The target was a bacterial surface antigen (D15) domain-containing protein from Pseudomonadota.

Target sequence: MTIDRGCRLCLPAMIVFSMAADAQSPPSNTSTQGQAALEQQHHSPWLLVPLVSSTPKLGTSFGGMAGYIIKFDDRSSPSVVGVKATTSNTSSTVVAAGGKLFFHSDRDRLAFGLVGGKVTNDYLDFLGTGQEVRSDENLRAYFVRYQHEVAAHWYLGVQAVYSNYGVEGDDPTSEMALEEAGLTGLTSAGPGLVLAYDTRDNVNNPSGGMYWQIHNLAYRESLGSDDNYDAINADWRWYLRTGTHNVLVLHAKGRWTDDAPPSRESSIEMRGYTHGQYLGRNSLTLETEDRYMLRPRWGVKAFGGIACLYGNGKSCSGDQLYPMIGVGAFYILKPKENMVVNAEFAKGEGDNQGLYLRFGNRF

Starting minibinder sequence: MFDTERLPGEEFLDIEVHPFSDDDGNKFVHIYVLEQDKFGNQELYFFPKKYPKDNPKYKEDALEFILKILKEFL

Folding the sequences together gives this model.
């Protein structure tokens, strides 16, 4: 039963970007809770929040967050900058700093974050070998994104990322096992552009409108990356109310790379398939989903899709096609906020399957 | 994470369970868990497990593993 010292942080860099993900979210109802907390501490611009958590399975962590509130003009949302530090009884320590700034009547948005820390992992059965491996994971990450509303519903921005994720074993045996498996780390650094269009009637549970986003990252060794390569990501969504109880969703997603190392090639990004199992230069995914309300607070859905991997001499045909079919149920947990919970099952080709429990919609 | 637009300030728990096979017939179960606490801190957990292709108890062993991991979060 115990996983309390396992692979809690096996995927590099993902945990450290949570502040950056918040800063890039469209304005939503969750900002109301944050604004209420800030207003309750109105006597000073400082927000001081203790951070304490304890679970029997994952251990105890504690720390604090200090924030500073800035309002740049009357028509802009309150901005915040802050620092956060946490430590745990499993010897993990993470320090973060960042900000989410709104100015020029909310037409300009600047988000930034940086994270540094050390995380200790204990792999009780490393890659199924029966070998216990202990590792120290050192991480340092930097993120910045600037977005400007260039026309109604259109956003244009720039971004840059840096992450340095190093993994070292605690002893020579652990170090050799990590090196043999190719798990000793990766440095990524590069700038990019963002273009988005959003006419959805609701961000959390849309029933009408469109969402388009395209962005790139140009990784460069001159900026500290291990490799020079480019990646473009695109996401297209259409939401159609097709009846009094039905919402039909059409979704297309693509990733295109140039000179990406094998660990950064495109994968199938569709329910029913695990990330990294099938790799290629480029991926394209098409999905459709029908959401049907059976009762006021819950319903069912059916979905299906097809993806392909292509490029480097491969085409979207034959054994490069990856079909999927699936079903699910959803429950409207908070009707006023349009917050839903989904339970889904998807079947891909062969033995590929996925079972999902998710707060919010995948798209 | 940048592949999803997550709501800040909400607690949530996302779980993905992916059984699959490689070309040699080996069986795998990969479990991803994304957790956000009430302060907006996100943590991603990854639990890979590999089973020999000749394991006659694969389904039982895989289910036991899945339930073991899920009990840590549910």
């Amino acid at each position: 039963m115990t996983i309390d010292r396992g692979c809690r942080l096996c995927l590099p860099a993902m945990i450290v970007f949570s502040m950056a993900a918040d800063a890039q979210s469209p304005p939503s109802n969750t900002s109301t809770q944050g604004q209420a907390a800030l207003e309750q501490q109105h006597h000073s611009p400082w927000l001081l929040v203790p951070l304490v958590s304890s679970t029997p399975k994952l251990g105890t962590s504690f720390g604090g967050m200090a924030g500073y509130i800035i309002k740049f003009d009357d028509r802009s949302s309150p901005s915040v900058v802050g620092v956060k530090a946490t430590t745990s009884n499993t010897s993990s320590t993470v320090v973060a700093a960042g900000g989410k700034l709104f100015f020029h009547s909310d037409r300009d948005r600047l988000a930034f974050g940086l994270v540094g820390g050390k995380v200790t992992n204990d792999y009780l059965d490393f890659l199924g070998t029966g070998q216990e491996v202990r590792s120290d994971e050192n991480l340092r990450a930097y993120f910045v994104r600037y977005q400007h509303e260039v026309a109604a519903h259109w956003y244009l921005g720039v971004q840059a990322v840096y992450s340095n994720y190093g993994v070292e074993g605690d002893d020579p045996t652990s170090e050799m096992a990590l090196e043999e498996a190719g798990l000793t780390g990766l440095t990524s650094a590069g700038p990019g552009l963002v273009l988005a269009y959003d006419t959805r009637d609701n961000v959390n549970n849309p029933s009408g409108g469109m969402y388009w986003q395209i962005h790139n990252l140009a990784y460069r060794e001159s900026l500290g990356s291990d490799d020079n390569y480019d990646a473009i990501n695109a996401d297209w969504r259409w939401y159609l109310r097709t009846g009094t109880h039905n919402v039909l969703v059409l979704h297309a997603k693509g990733r295109w790379t140039d000179d990406a190392p094998p660990s950064r090639e495109s994968s199938i990004e569709m329910r029913g398939y695990t990330h990294g199992q099938y790799l290629g230069r480029n991926s394209l995914t098409l999905e459709t989903e029908d959401r049907y309300m059976l009762r006021p607070r819950w319903g069912v859905k059916a979905f299906g899709g097809i993806a392909c991997l292509y490029g480097n001499g491969k085409s979207c045909s034959g054994d490069q096609l990856y079909p999927m079919i699936g079903v699910g149920a959803f429950y409207i947990l908070k009707p006023k906020e349009n917050m839903v919970v989904n339970a889904e099952f998807a079947k891909g080709e062969g033995d590929n399957q996925g079972l999902y429990l998710r707060f919010g919609n995948r798209f | 994470m940048f592949d999803t637009e997550r709501l800040p300030g909400e607690e949530f728990l996302d779980i993905e369970v992916h059984p699959f096979s490689d070309d040699d017939g080996n069986k795998f179960v990969h479990i991803y868990v994304l957790e956000q606490d009430k302060f907006g801190n996100q943590e991603l957990y990854f639990f890979p497990k590999k089973y020999p292709k000749d394991n006659p108890k694969y389904k039982e062993d895989a289910l036991e593993f899945i339930l073991k991991i899920l009990k840590e979060f549910l």

All the structures and binding outcomes that follow were computed, not measured.

## Tyrosine at position 20

We begin with F20->Y, in the binder's first strand. Its predicted effect on affinity was strongly detrimental. The tyrosine touched the same target residues as the phenylalanine, T274, Q277 and N352, so the local contacts did not explain the drop. The binder settled differently, though, losing its E5 salt bridge to target R200 and its H18 hydrogen bond to the backbone of target Y273. The starting design remained the parent.

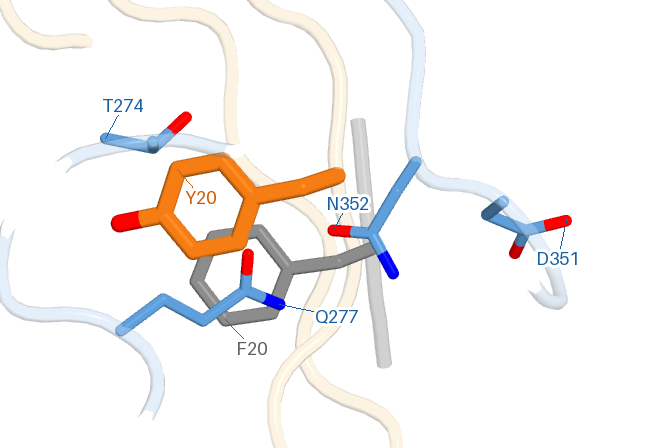
F20->Y beside target T274, Q277, D351 and N352, with the old side chain gray, the new one orange and the target's residues blue. Only one of the repeated predictions is pictured each time, with dashes for its possible hydrogen bonds; a bond that most other predictions lack is treated as absent in the text.

## Asparagine at position 27

As far as predicted binding went, K27->N, in the second strand, was highly detrimental. The lysine had formed a salt bridge with target D351, whereas the shorter, uncharged asparagine made no lasting contact. The binder also moved, and its I15 came away from target L357. Losing the charge pair was the likely cause, and the lysine stayed.

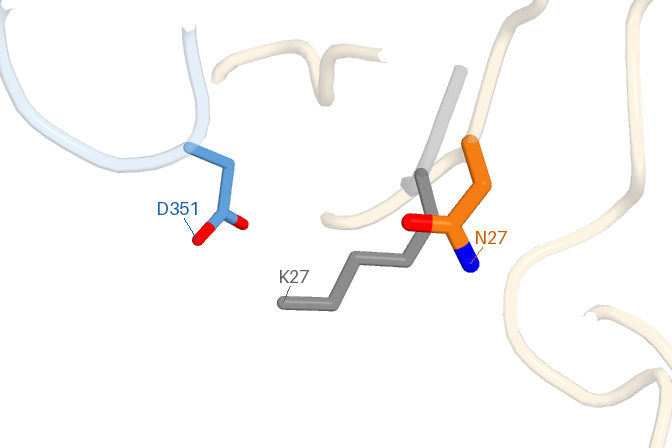
K27->N and target D351.

## Phenylalanine at position 19

Carrying P19->F, in the first strand, the binder was predicted to hold the target more tightly than the parent did. Both residues touched target Q353 and hydrogen-bonded to it backbone to backbone, but the phenylalanine also reached target L355. That hydrophobic contact probably helped, and phenylalanine generally suits a strand better than proline does. The gain came despite a repositioning that broke the salt bridge from binder D14 to target R358. This variant became the parent.

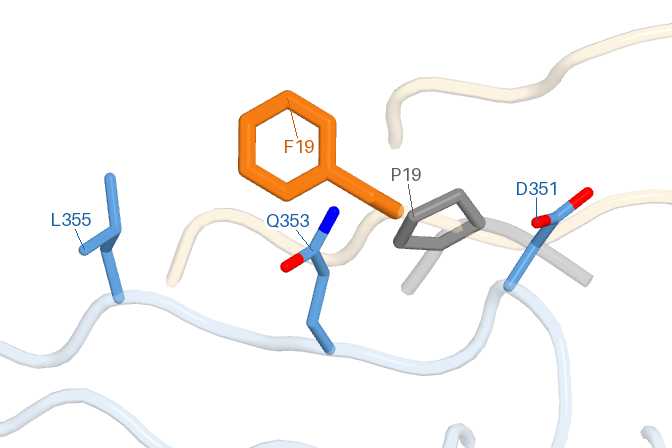
P19->F with target D351, Q353 and L355.

## Phenylalanine at position 15

For I15->F, earlier in the same strand, the model gave essentially unaltered binding. The isoleucine had both lain against target L357 and paired with its backbone. The phenylalanine kept only the backbone hydrogen bond, which suggested that the side-chain contact was dispensable. The change was not kept.

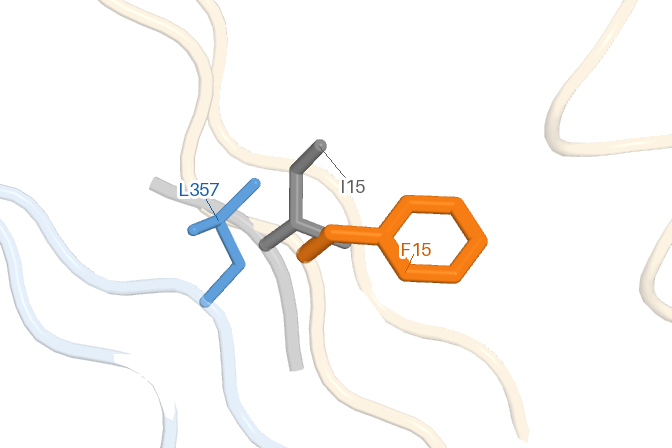
I15->F beside target L357.

## Serine at position 14

The D14->S variant, also in the first strand, did essentially nothing to predicted binding. Serine still touched target R358 but lost the aspartate's hydrogen bond to the backbone of target F359. As the binder moved, its R6 also left both residues. That removed favorable contacts along with a close approach of two positive arginines, so the effects may have cancelled. The parent stood.

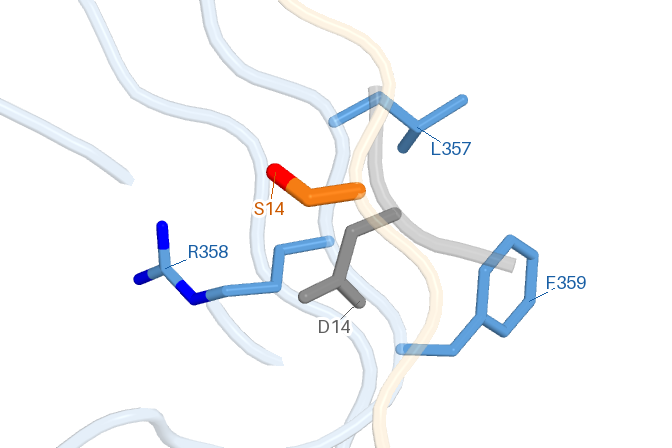
D14->S with target L357, R358 and F359.

## Tyrosine at position 15

With I15->Y, no effect on affinity was expected. Like phenylalanine, tyrosine preserved the backbone bond to target L357 and gave up the side-chain contact. Elsewhere, binder T4 gained a hydrogen bond to target D22, to no evident benefit. Isoleucine was retained.

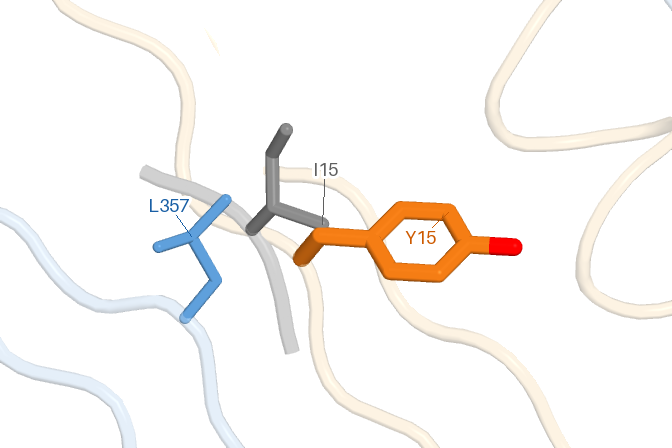
I15->Y beside target L357.

## Arginine at position 19

For modelled binding, F19->R was detrimental. Arginine maintained the backbone bond and the contact with target Q353 but no longer touched target L355. The binder's loop residues R6 and L7 also slipped from target R358 and M339, respectively. Together with the proline comparison, this suggested that position 19 benefited from a hydrophobic group able to reach L355. Phenylalanine stayed.

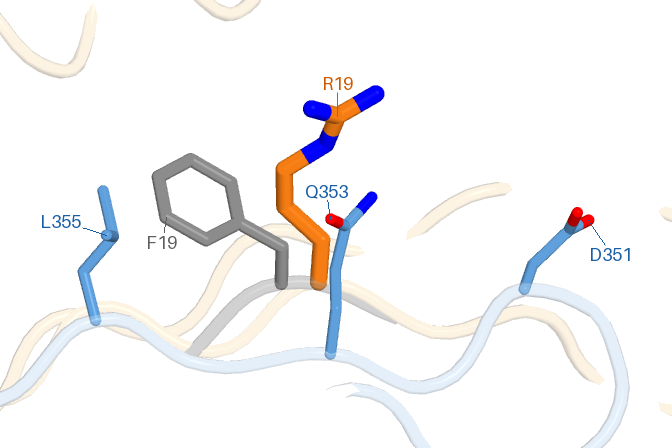
F19->R with target D351, Q353 and L355.

## Glutamine at position 21

With S21->Q, in the first strand, the computed interaction was weaker than the parent's. The serine had hydrogen-bonded to target D351. Glutamine still touched that aspartate but lost the bond, and a backbone hydrogen bond to target Q277 did not make up for it. Presumably the short hydroxyl side chain fitted a spacing that the longer amide could not. The change was dropped.

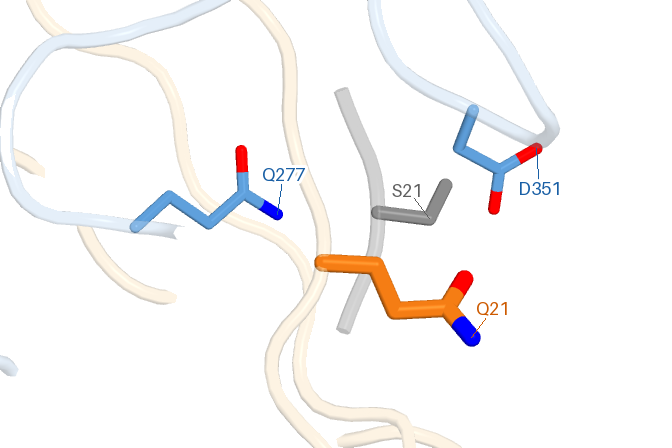
S21->Q with target Q277 and D351.

## Lysine at position 16

The model indicated impaired binding for E16->K, another first-strand change. Both side chains rested against target Y356, but only glutamate formed a salt bridge with target R362. With target R358 also nearby, a positive charge was probably unwelcome here. New contacts from binder H18 to Y356 did not compensate, and the parent stood.

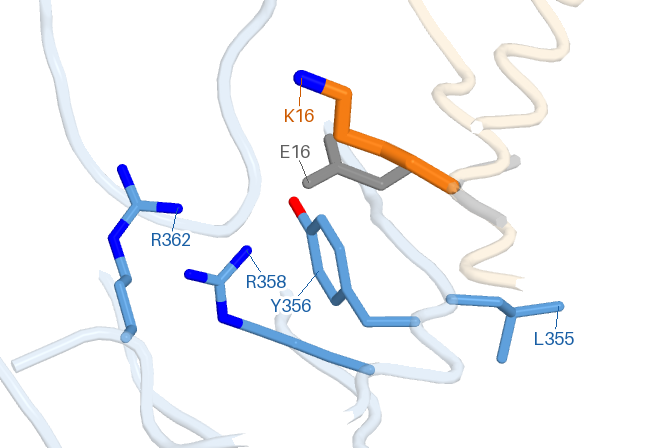
E16->K with target L355, Y356, R358 and R362.

## Tyrosine at position 7

The L7->Y variant, in the loop before the first strand, improved predicted binding. Leucine had touched target N204, M339 and F359. Tyrosine kept those contacts, extended to target N338 and G360, and hydrogen-bonded to the backbones of target N338 and V340. Its ring and hydroxyl likely suited a site offering both hydrophobic surface and available backbone groups. The gain held even though binder E10 moved near the like-charged target E337. The new parent carried L7->Y/P19->F.

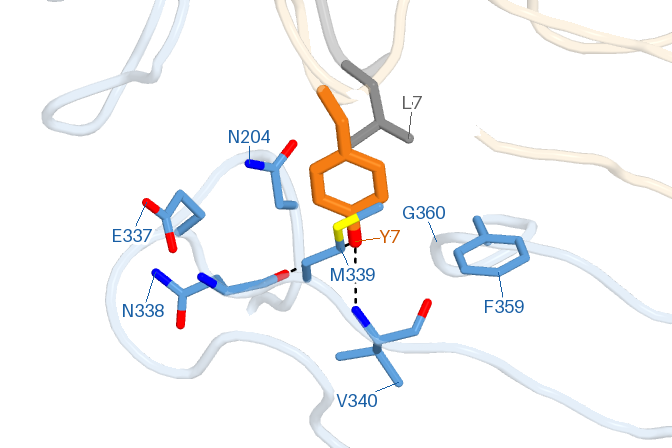
L7->Y with target N204, E337, N338, M339, V340, F359 and G360.

## Position 20 in another background

On this parent, F20->Y had no appreciable predicted effect on affinity. Either ring lay against target T274 and Q277, although with tyrosine the neighboring binder F19 lost touch with target L355. Recall that the same change was very costly in the starting design. Its effect seemed to depend on the rest of the binder, and in neither case did the hydroxyl add a bond. Phenylalanine was retained.

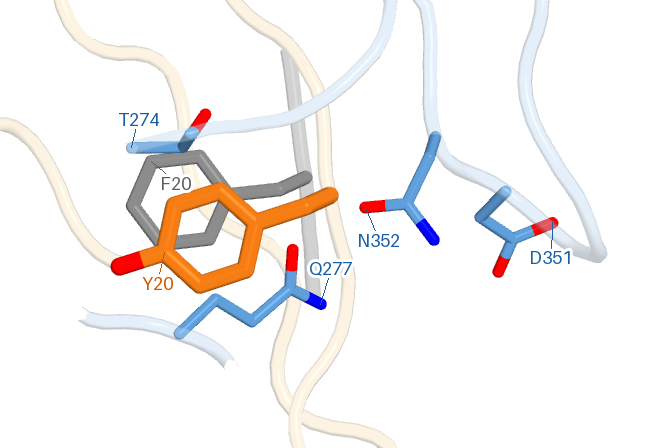
F20->Y with target T274, Q277, D351 and N352.

## Arginine at position 72

As for E72->R, in the binder's helix, it was neutral for predicted binding. The glutamate had no persistent target contact in this parent, and the arginine only grazed target P56. This position was probably too peripheral for its charge to matter, and the change was not kept.

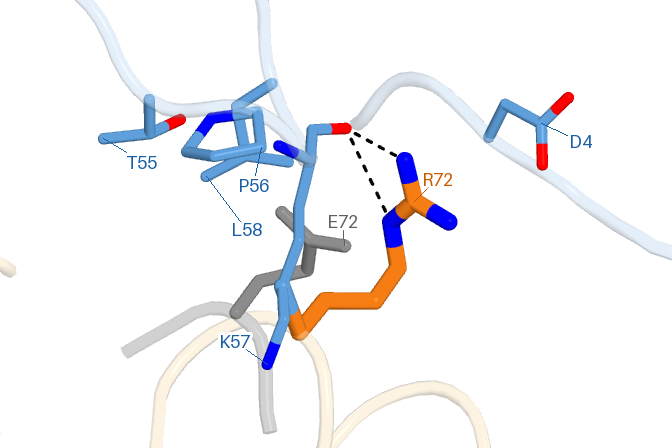
E72->R with target D4, T55, P56, K57 and L58.

## Glutamine at position 41

Carrying N41->Q, in the third strand, the binder matched the parent in modelled binding. Asparagine had just brushed target M65 and K84, while the longer glutamine rested against K84. Binder F2 also came up against target I15 and S18. These additions apparently counted for little, and the parent stood.

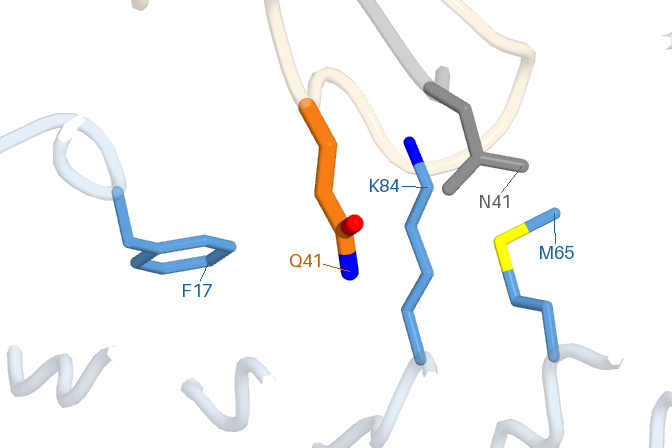
N41->Q with target F17, M65 and K84.

## Glutamate at position 15

The model's verdict on I15->E was severely impaired binding. Glutamate kept both the backbone bond and the side-chain contact with target L357, so lost local contacts were not the explanation. The binder moved, its E10 pulling back from target K334 and its E16 gaining a salt bridge to target R358. Since both aromatic residues had been tolerated here on an earlier parent, the likely problem was placing a charge against a hydrophobic leucine. Isoleucine stayed.

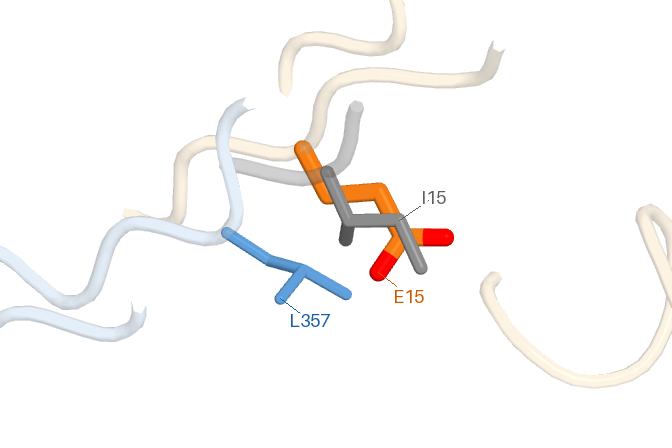
I15->E beside target L357.

## What this target wants

The best design was L7->Y/P19->F, with a confidently modelled interface and far better predicted binding than the start.

Final sequence: MFDTERYPGEEFLDIEVHFFSDDDGNKFVHIYVLEQDKFGNQELYFFPKKYPKDNPKYKEDALEFILKILKEFL

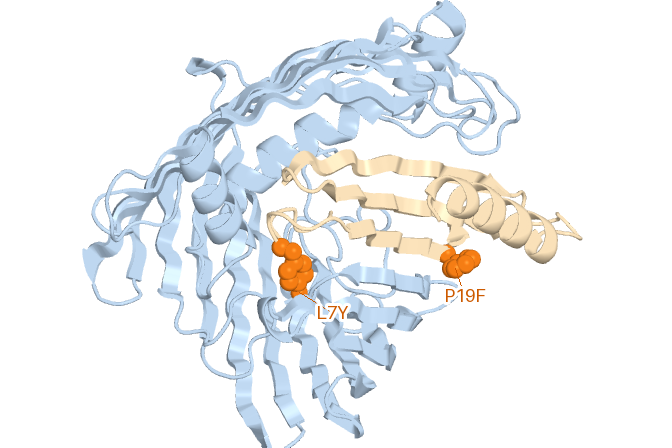
The whole final complex, with the target pale blue, the binder pale orange and the changed side chains, Y7 and F19, as orange spheres.

The predictions favored a binder strand paired along the target's, with binder positions 15, 17 and 19 bonding to the backbones of target L357, L355 and Q353. They favored phenylalanine at binder position 19 to reach target L355, and tyrosine at binder position 7 to cover target M339 and F359 while bonding to nearby backbone. Position 15 accepted hydrophobic or aromatic side chains, and phenylalanine was the safer choice at 20.

Around that core, the predictions favored matched polar partners: an acid at binder position 16 for target R362, and a small hydroxyl at 21 and a positive charge at 27, both for target D351. The changes tried at binder positions 14, 41 and 72 mattered little. What they advised against was a negative charge at 15, a positive charge at 16 or 19, and any loss of the serine's or lysine's bond to target D351.